Researcher: The target is a putative restriction endonuclease domain-containing protein from Streptomycetaceae.

Target sequence: MTAIDDRAIQLFEQLEVPEGYKAELLRGDIVMMAGSDWVHNKIVQSVADQIPPARWDRLQTQDIAIPGEASEPQPGLVVLDPAAFEGPGRLIPAPAVTLVLEVVSRNSVDRDYRLKRSIYAAGGVPAYLVIDPLSGRCVLFTEPAGVGAAADYRVERISKFEEPIPLESLDVTLETSSFRTQP

Starting binder: MEKTKIKELQELFREAFKLKREERGQPELVIKRPNFDKLEELVKEWKRNGGSIEVVKKFLELARD

Predicted complex (target, then binder):
């Protein structure tokens, strides 16, 4: 971690985000954006409803810490074992996370499919699920490896909306027939 | 960064988002490394000029880069 990375983290953690917006730190870049639309929100809600709350925490608006990547993303959904983390503060460390979900929007295509894929892989997040209403498909990335820009997932499983998605790490098969496209 | 400078930065962000909605229609801002030194310089200029709209427009240009 460089001195520039430390400055980015310190500035980011002290910023107050305007109401109606969210902010993420992604490899030293601060990205602030308007809140999600109803298609995004419906997809996130549907996924969270299908993951058993007795077994898993399913957290929206939850920041993750990946300090080795100068990153504090806020994914659409964070799924973790309730016993994996207990502590004060805004951040959950990436090693405690079992699955991360992002829902693609027009402004986030490159970020979700490339930048965040590499960041979550470098953080060791075992499963990264990308749901893409623009193209009507889902991509499940598993088996993370590496650090930095070279980090990636070794396995990629693509399915279309309406096809169920096995989330083996959660012992859940996710139904996707209710996901709407947003071409 | 001192608490006073942070408050000034937050106000600059609020003005930049307001202008972006009105003029560009894009609700997203990106501040790239290593532009933090330029950001600090811009905050000083903003404070010196009484929070002028021209400085906020410069901030929007910086945030796009």
């Amino acid at each position: 971690m460089t001195a520039i990375d430390d400055r980015a983290i310190q500035l980011f953690e002290q910023l107050e985000v305007p109401e109606g917006y969210k902010a993420e730190l992604l490899r030293g870049d601060i990205v602030m954006m308007a809140g999600s639309d109803w298609v995004h929100n419906k997809i996130v809600q549907s996924v969270a409803d299908q993951i058993p709350p007795a077994r898993w925490d399913r957290l929206q608006t939850q920041d993750i810490a990946i300090p080795g990547e100068a990153s504090e993303p806020q994914p659409g959904l964070v799924v973790l074992d309730p016993a994996a983390f207990e502590g004060p503060g805004r951040l959950i460390p990436a090693p405690a996370v079992t699955l991360v979900l992002e829902v693609v929007s027009r402004n986030s295509v490159d970020r979700d499919y490339r930048l965040k894929r590499s960041i979550y892989a470098a953080g060791g997040v075992p499963a990264y699920l990308v749901i893409d209403p623009l193209s009507g498909r889902c991509v499940l990335f598993t088996e993370p490896a590496g650090v930095g820009a070279a980090a990636d997932y070794r396995v990629e499983r693509i399915s279309k909306f309406e096809e169920p998605i096995p989330l083996e790490s959660l012992d859940v098969t996710l139904e996707t027939s209710s996901f709407r496209t947003q071409p | 960064m001192e608490k006073t400078k942070i408050k000034e930065l937050q106000e600059l962000f609020r003005e930049a988002f307001k202008l972006k909605r009105e003029e560009r229609g894009q609700p997203e801002l990106v501040i790239k490394r290593p532009n933090f030194d330029k950001l600090e310089e811009l905050v000083k200029e903003w404070k010196r000029n009484g929070g002028s709209i021209e400085v906020v427009k410069k901030f929007l240009e910086l945030a796009r880069d």

Modeller: Nothing here is measured; all structures and outcomes are computed predictions.

Researcher: After the binder replacements F13M/R14H/R33D, does binding go down?

Modeller: No, it is predicted to stay about level. M13 keeps target L15 but loses M32, while H14 settles against target P18. D33 gives up the salt bridge to target D5 yet retains a backbone hydrogen bond to target D29. New contacts elsewhere may compensate. The starting design remains the parent sequence.

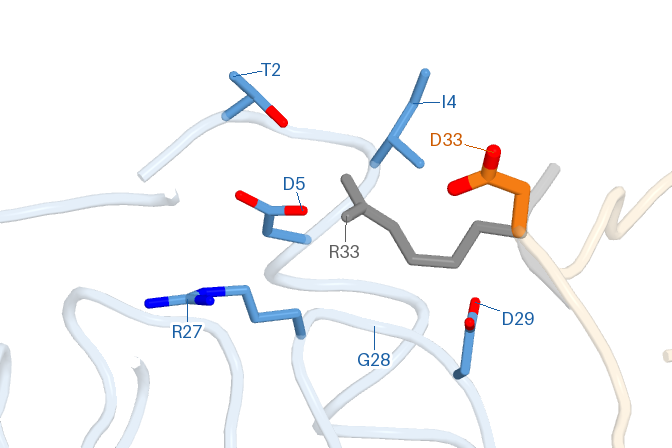
R33D near target I4, D5 and D29, with the old side chain gray, the new one orange and target residues blue. In every panel, a dashed line is a polar contact in that particular model; a bond that most other predictions lack is treated as absent in the text.

Researcher: Does F17N/R33L improve binding, or is it a liability?

Modeller: It's a large predicted liability, leaving no reliable pose. In the parent sequence, the F17 ring on the first helix rests against target P18, Y21 and M32. Small, polar asparagine probably suits that hydrophobic patch poorly, though R33L may contribute.

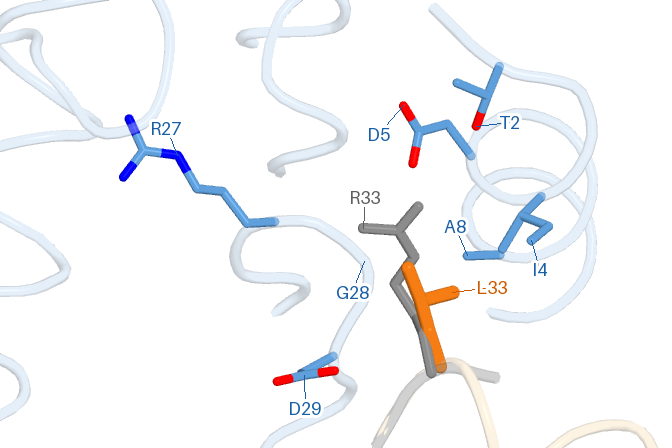
R33L near target I4, D5 and D29.

Researcher: If the parent sequence acquires I6A/K32I, which way would binding move?

Modeller: Probably nowhere, by the prediction, so it isn't kept. A6 only grazes target Q14, and I32 trades contact with target D29 for backbone pairing with target I30. The pose shifts, exchanging several other contacts.

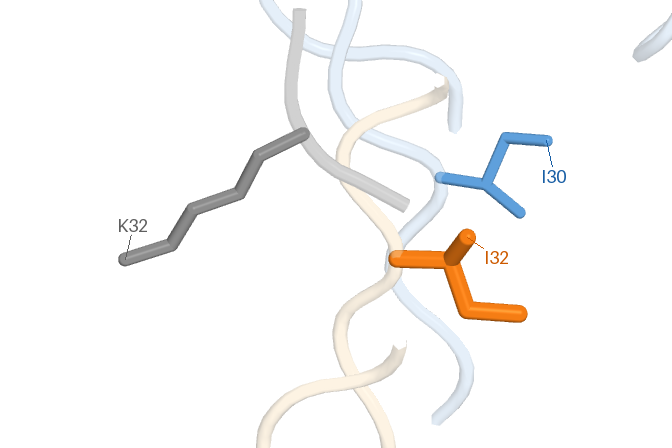
K32I beside target I30, with the old binder overlaid on the new pose.

Researcher: What happens to binding in the Q10N/R33K variant?

Modeller: It is predicted to rise, and this becomes the parent sequence. Q10 hydrogen-bonds to the target backbone at Q14; the shorter N10 bonds at both Q14 and E16 and touches target L15. K33 preserves arginine's contacts, including the bridge to target D5. That points toward N10, without isolating it.

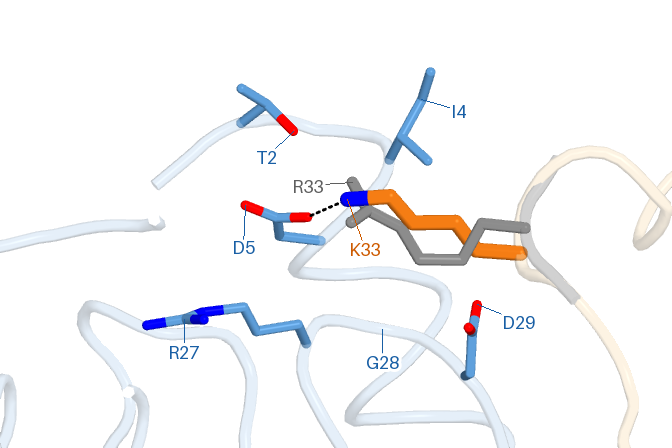
R33K near target I4, D5, G28 and D29.

Researcher: Does binding drop after I6S/V30F?

Modeller: Yes, predicted binding drops. S6 loses most of its contact with target Q14. On the binder's strand, F30 adds target D29 to its contact with V31, but binder R14 loses a salt bridge to target E16. Since alanine was tolerated at position 6, the bulky ring may be the problem.

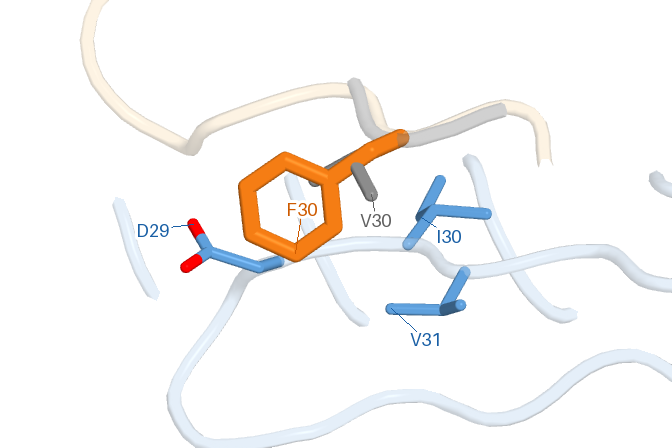
V30F beside target D29, I30 and V31.

Researcher: Is L9D/Q26K/P27F a help or a liability?

Modeller: A severe liability in the prediction, with no dependable placement. Binder L9 normally lies against target L15, where a charged aspartate would plausibly be costly. The loop changes too, where P27 meets target Y21 and Q26 skims target A34, so blame is uncertain.

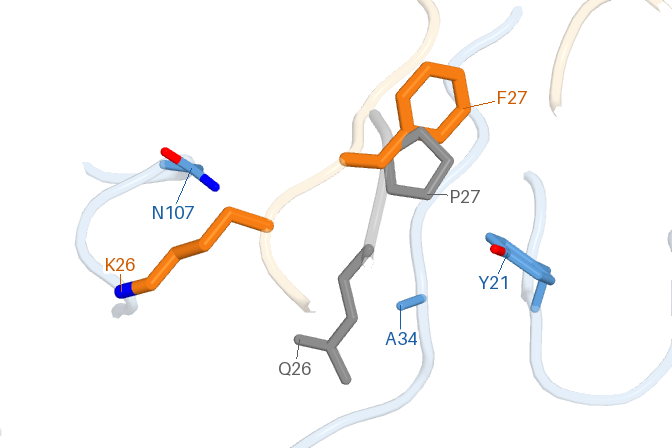
Q26K and P27F near target Y21, A34 and N107.

Researcher: Suppose the parent sequence takes F17R/D37E. Where does binding go?

Modeller: Sharply downward, the model suggests, and the pose becomes uncertain. Glutamate keeps the charge that D37, on the second helix, uses to pair with target R7. The likelier cause is replacing the F17 ring with a charged group beside target P18, Y21 and M32.

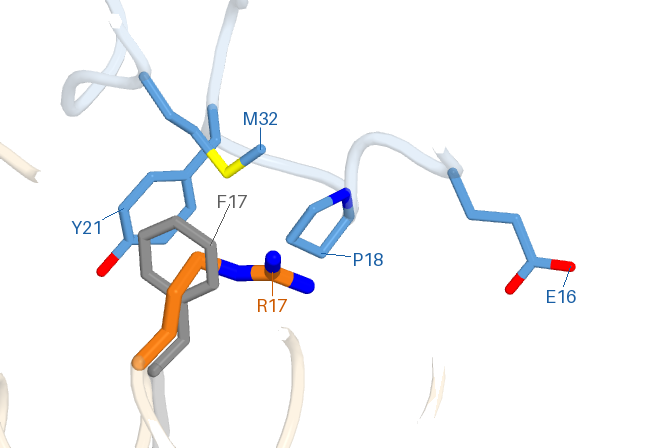
F17R near target P18, Y21 and M32.

Researcher: What does F13V/K33N do to binding?

Modeller: It is expected to stay put, as does the parent sequence. V13 keeps target M32 and swaps L15 for P18. N33 loses the bridge to target D5 but holds the backbone bond to D29. That salt bridge again looks dispensable.

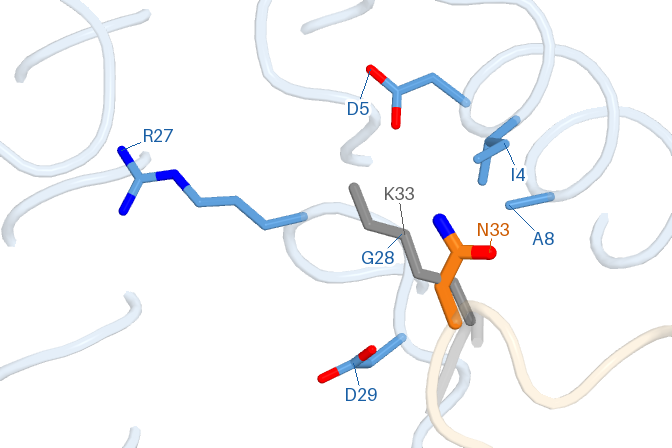
K33N near target I4, D5, G28 and D29.

Researcher: Does binding fall with F13N/K32R/F36L?

Modeller: No, predicted binding rises, and all three replacements carry forward. N13 gives up target L15, stays against M32 and hydrogen-bonds to the target backbone at E16, which phenylalanine's side chain cannot do. R32 still touches target D29, without lysine's salt bridge. L36 keeps target A8, exchanging L11 and I30 for R7. The new hydrogen bond may help, but credit can't be divided.

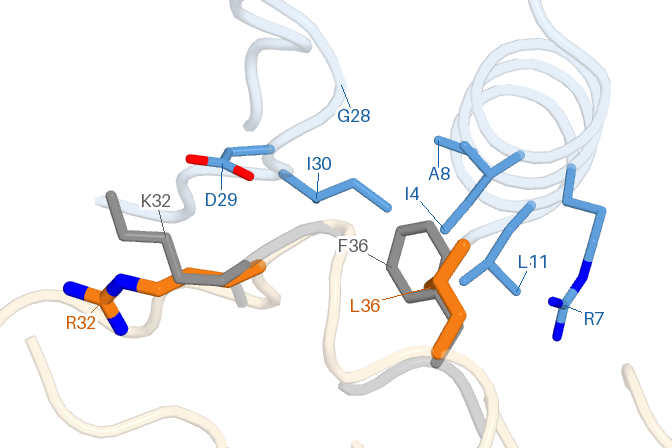
F36L and K32R near target R7, A8, L11 and D29.

Researcher: Is N13R/L29W an improvement or a liability?

Modeller: A major predicted liability. R13 keeps the bond to target E16 and adds P18, while W29 keeps its backbone pairing with target M32 and leans against that residue. Binder I31 loses M32, and binder R21 loses its bond to target E19. Crowding by larger side chains is possible, but the contacts hardly explain so large a fall.

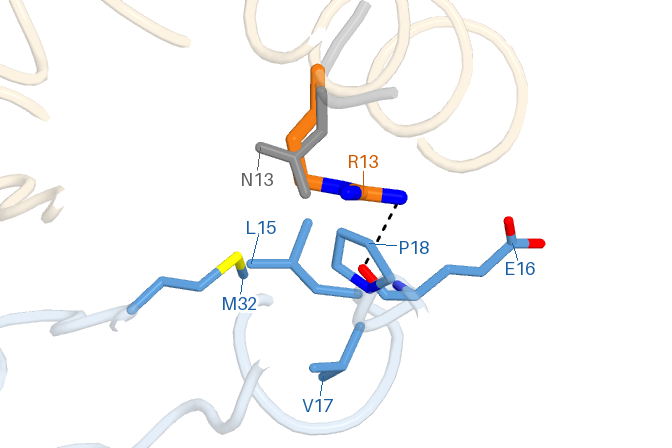
N13R near target E16, P18 and M32.

Researcher: Which direction would F17V/R21E/V30I take binding?

Modeller: Downward, according to the prediction. V17 retains target P18 and Y21 but misses M32. E21 hydrogen-bonds to target Y21 instead of the E19 backbone, and I30 still meets target V31. Binder N13 also loses its bond to target E16. Valine may be too short to replace the ring, though it isn't tested alone.

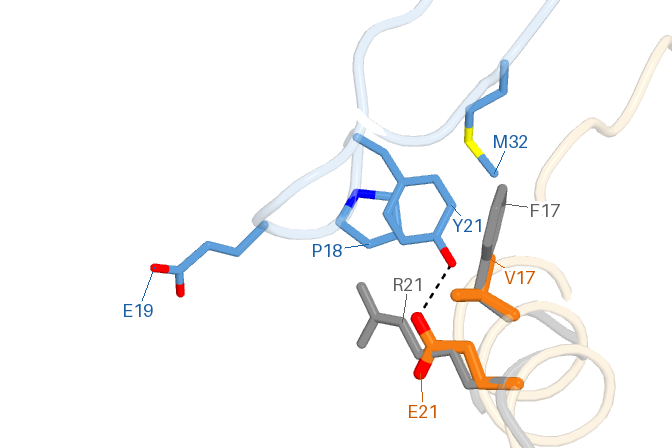
F17V and R21E near target P18, E19, Y21 and M32.

Researcher: How does binding fare with R21K/I31Y?

Modeller: It likely goes down in the model. K21 makes no lasting contact, whereas arginine reaches target E19 and Y21. Y31 keeps its backbone pairing with target I30 and adds contact with L15. Either losing arginine's reach or adding bulk to the strand could be responsible.

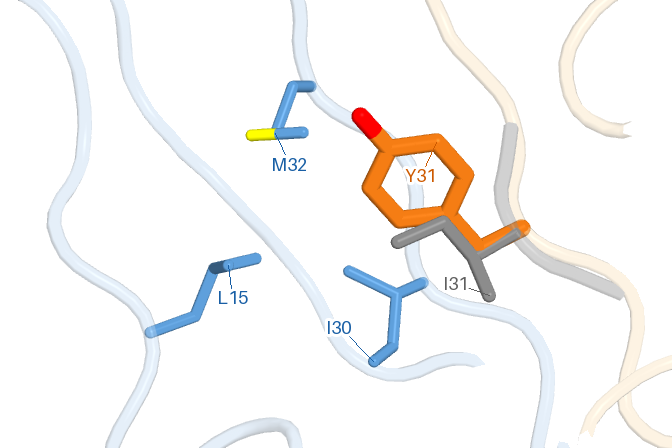
I31Y beside target L15, I30 and M32.

Researcher: Is binding lower after K33R/L36M?

Modeller: Yes, the prediction is lower. R33 keeps the bridge to target D5 and adds a hydrogen bond to target T2. M36 stays on target A8 but moves from R7 to L11. These contacts don't clearly account for the decline.

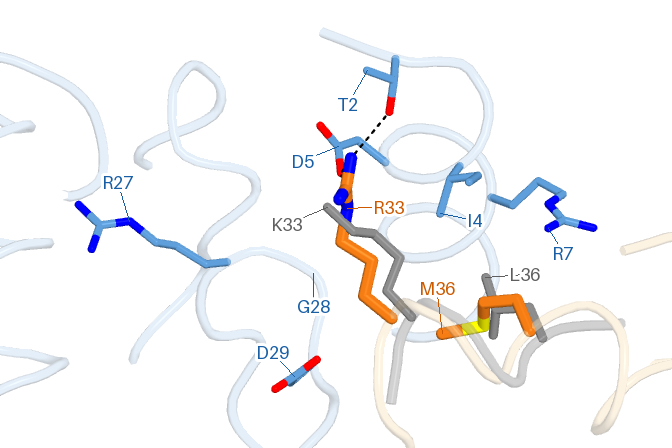
K33R and L36M near target T2, D5 and R7.

Researcher: Does L9W/R32E help or hurt?

Modeller: It is predicted to hurt badly, and no convincing pose emerges. Tryptophan may be too large for leucine's place against target L11 and L15, while E32 puts a negative charge near target D29. Either could disrupt the fit.

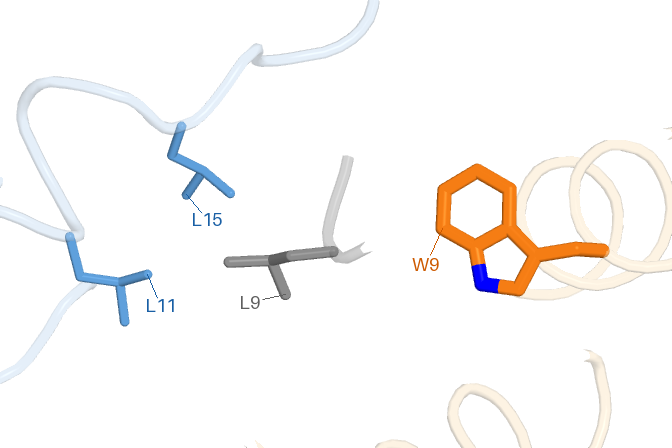
L9W beside target L11 and L15, with the variant overlaid on the earlier design's pose.

Researcher: If the parent sequence gains R24G/E28L, where would binding head?

Modeller: Upward in the prediction, making this the new parent sequence. On the strand, L28 touches target N107, giving up glutamate's contact with target M33 and salt bridge to R111. Loop position 24 makes no persistent contact either way. Glycine might ease the turn, but the contacts leave the gain unexplained.

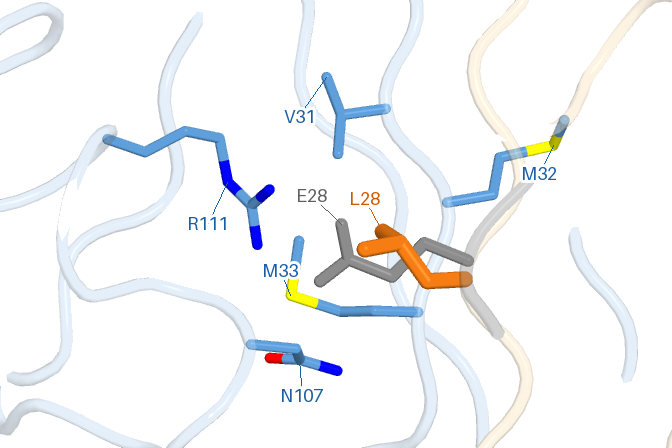
E28L near target M33, N107 and R111.

Researcher: What happens to binding with E11K/P34E?

Modeller: Predicted binding goes up, and both replacements are kept. Binder position 11 stays clear of the target, and position 34 merely brushes target I4 instead of D29. Any benefit is probably indirect, perhaps through the binder's own fold.

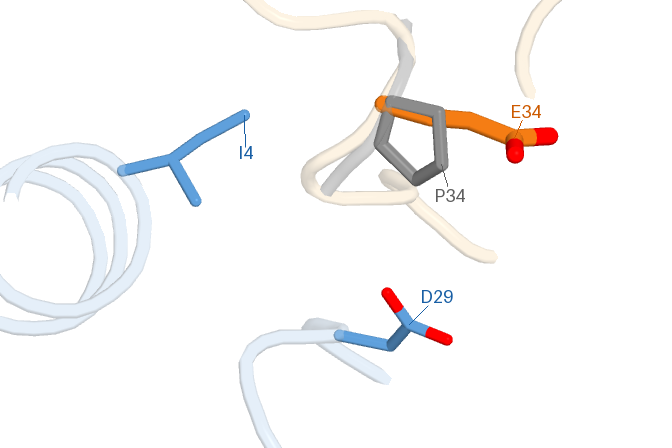
P34E near target I4 and D29.

Researcher: Does I6M/P27G lower binding?

Modeller: No, it is predicted to hold roughly level, so it isn't adopted. M6 keeps target Q14 and adds L11, while G27 loses proline's contact with target Y21. Gains and losses may cancel.

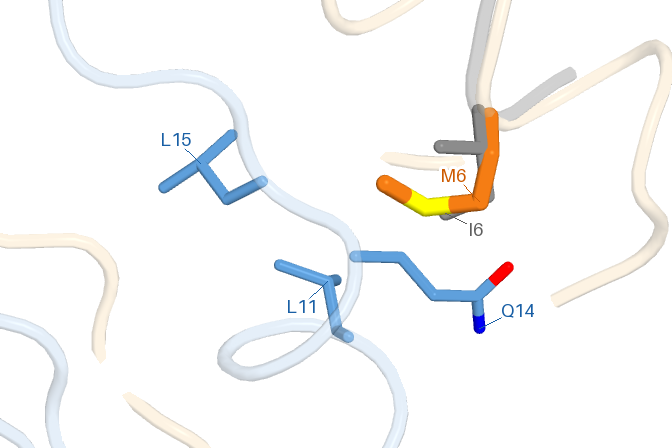
I6M beside target L11, Q14 and L15.

Researcher: Which candidate is best overall?

Modeller: The one carrying Q10N/E11K/F13N/R24G/E28L/K32R/R33K/P34E/F36L. Its predicted binding is far better than the start's, with a confidently modelled interface.

Final binder: MEKTKIKELNKLNREAFKLKREEGGQPLLVIRKENLDKLEELVKEWKRNGGSIEVVKKFLELARD

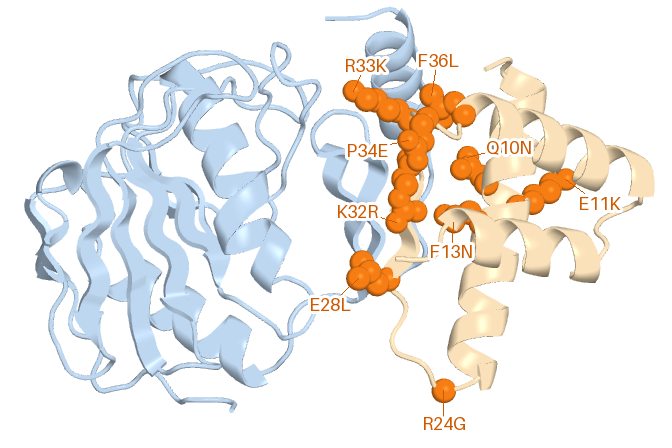
The final complex, with the target pale blue, the binder pale orange and side chains that differ from the start as orange spheres.

Researcher: What does this target want from a binder?

Modeller: The predictions favor a helix and strand working together. On the binder's first helix, they favor leucine at 9 against target L11 and L15, phenylalanine at 17 against target P18, Y21 and M32, and arginine at 21 beside target Y21. Asparagines at 10 and 13 supply hydrogen bonds to the target backbone at Q14 and E16.

Binder L29 and I31 pair through their backbones with target M32 and I30, with V30 resting on target V31. Beyond the strand, the best design has R32 near target D29, K33 by target D5, L36 on target A8, and acidic D37 and E40 facing target R7. The salt bridges to target D5 and R111 appear optional.

The predictions argue against replacing binder L9, F17 or R21, enlarging positions 29 to 31, or putting an acid at 32. Since replacements always come in groups, these preferences remain inferences.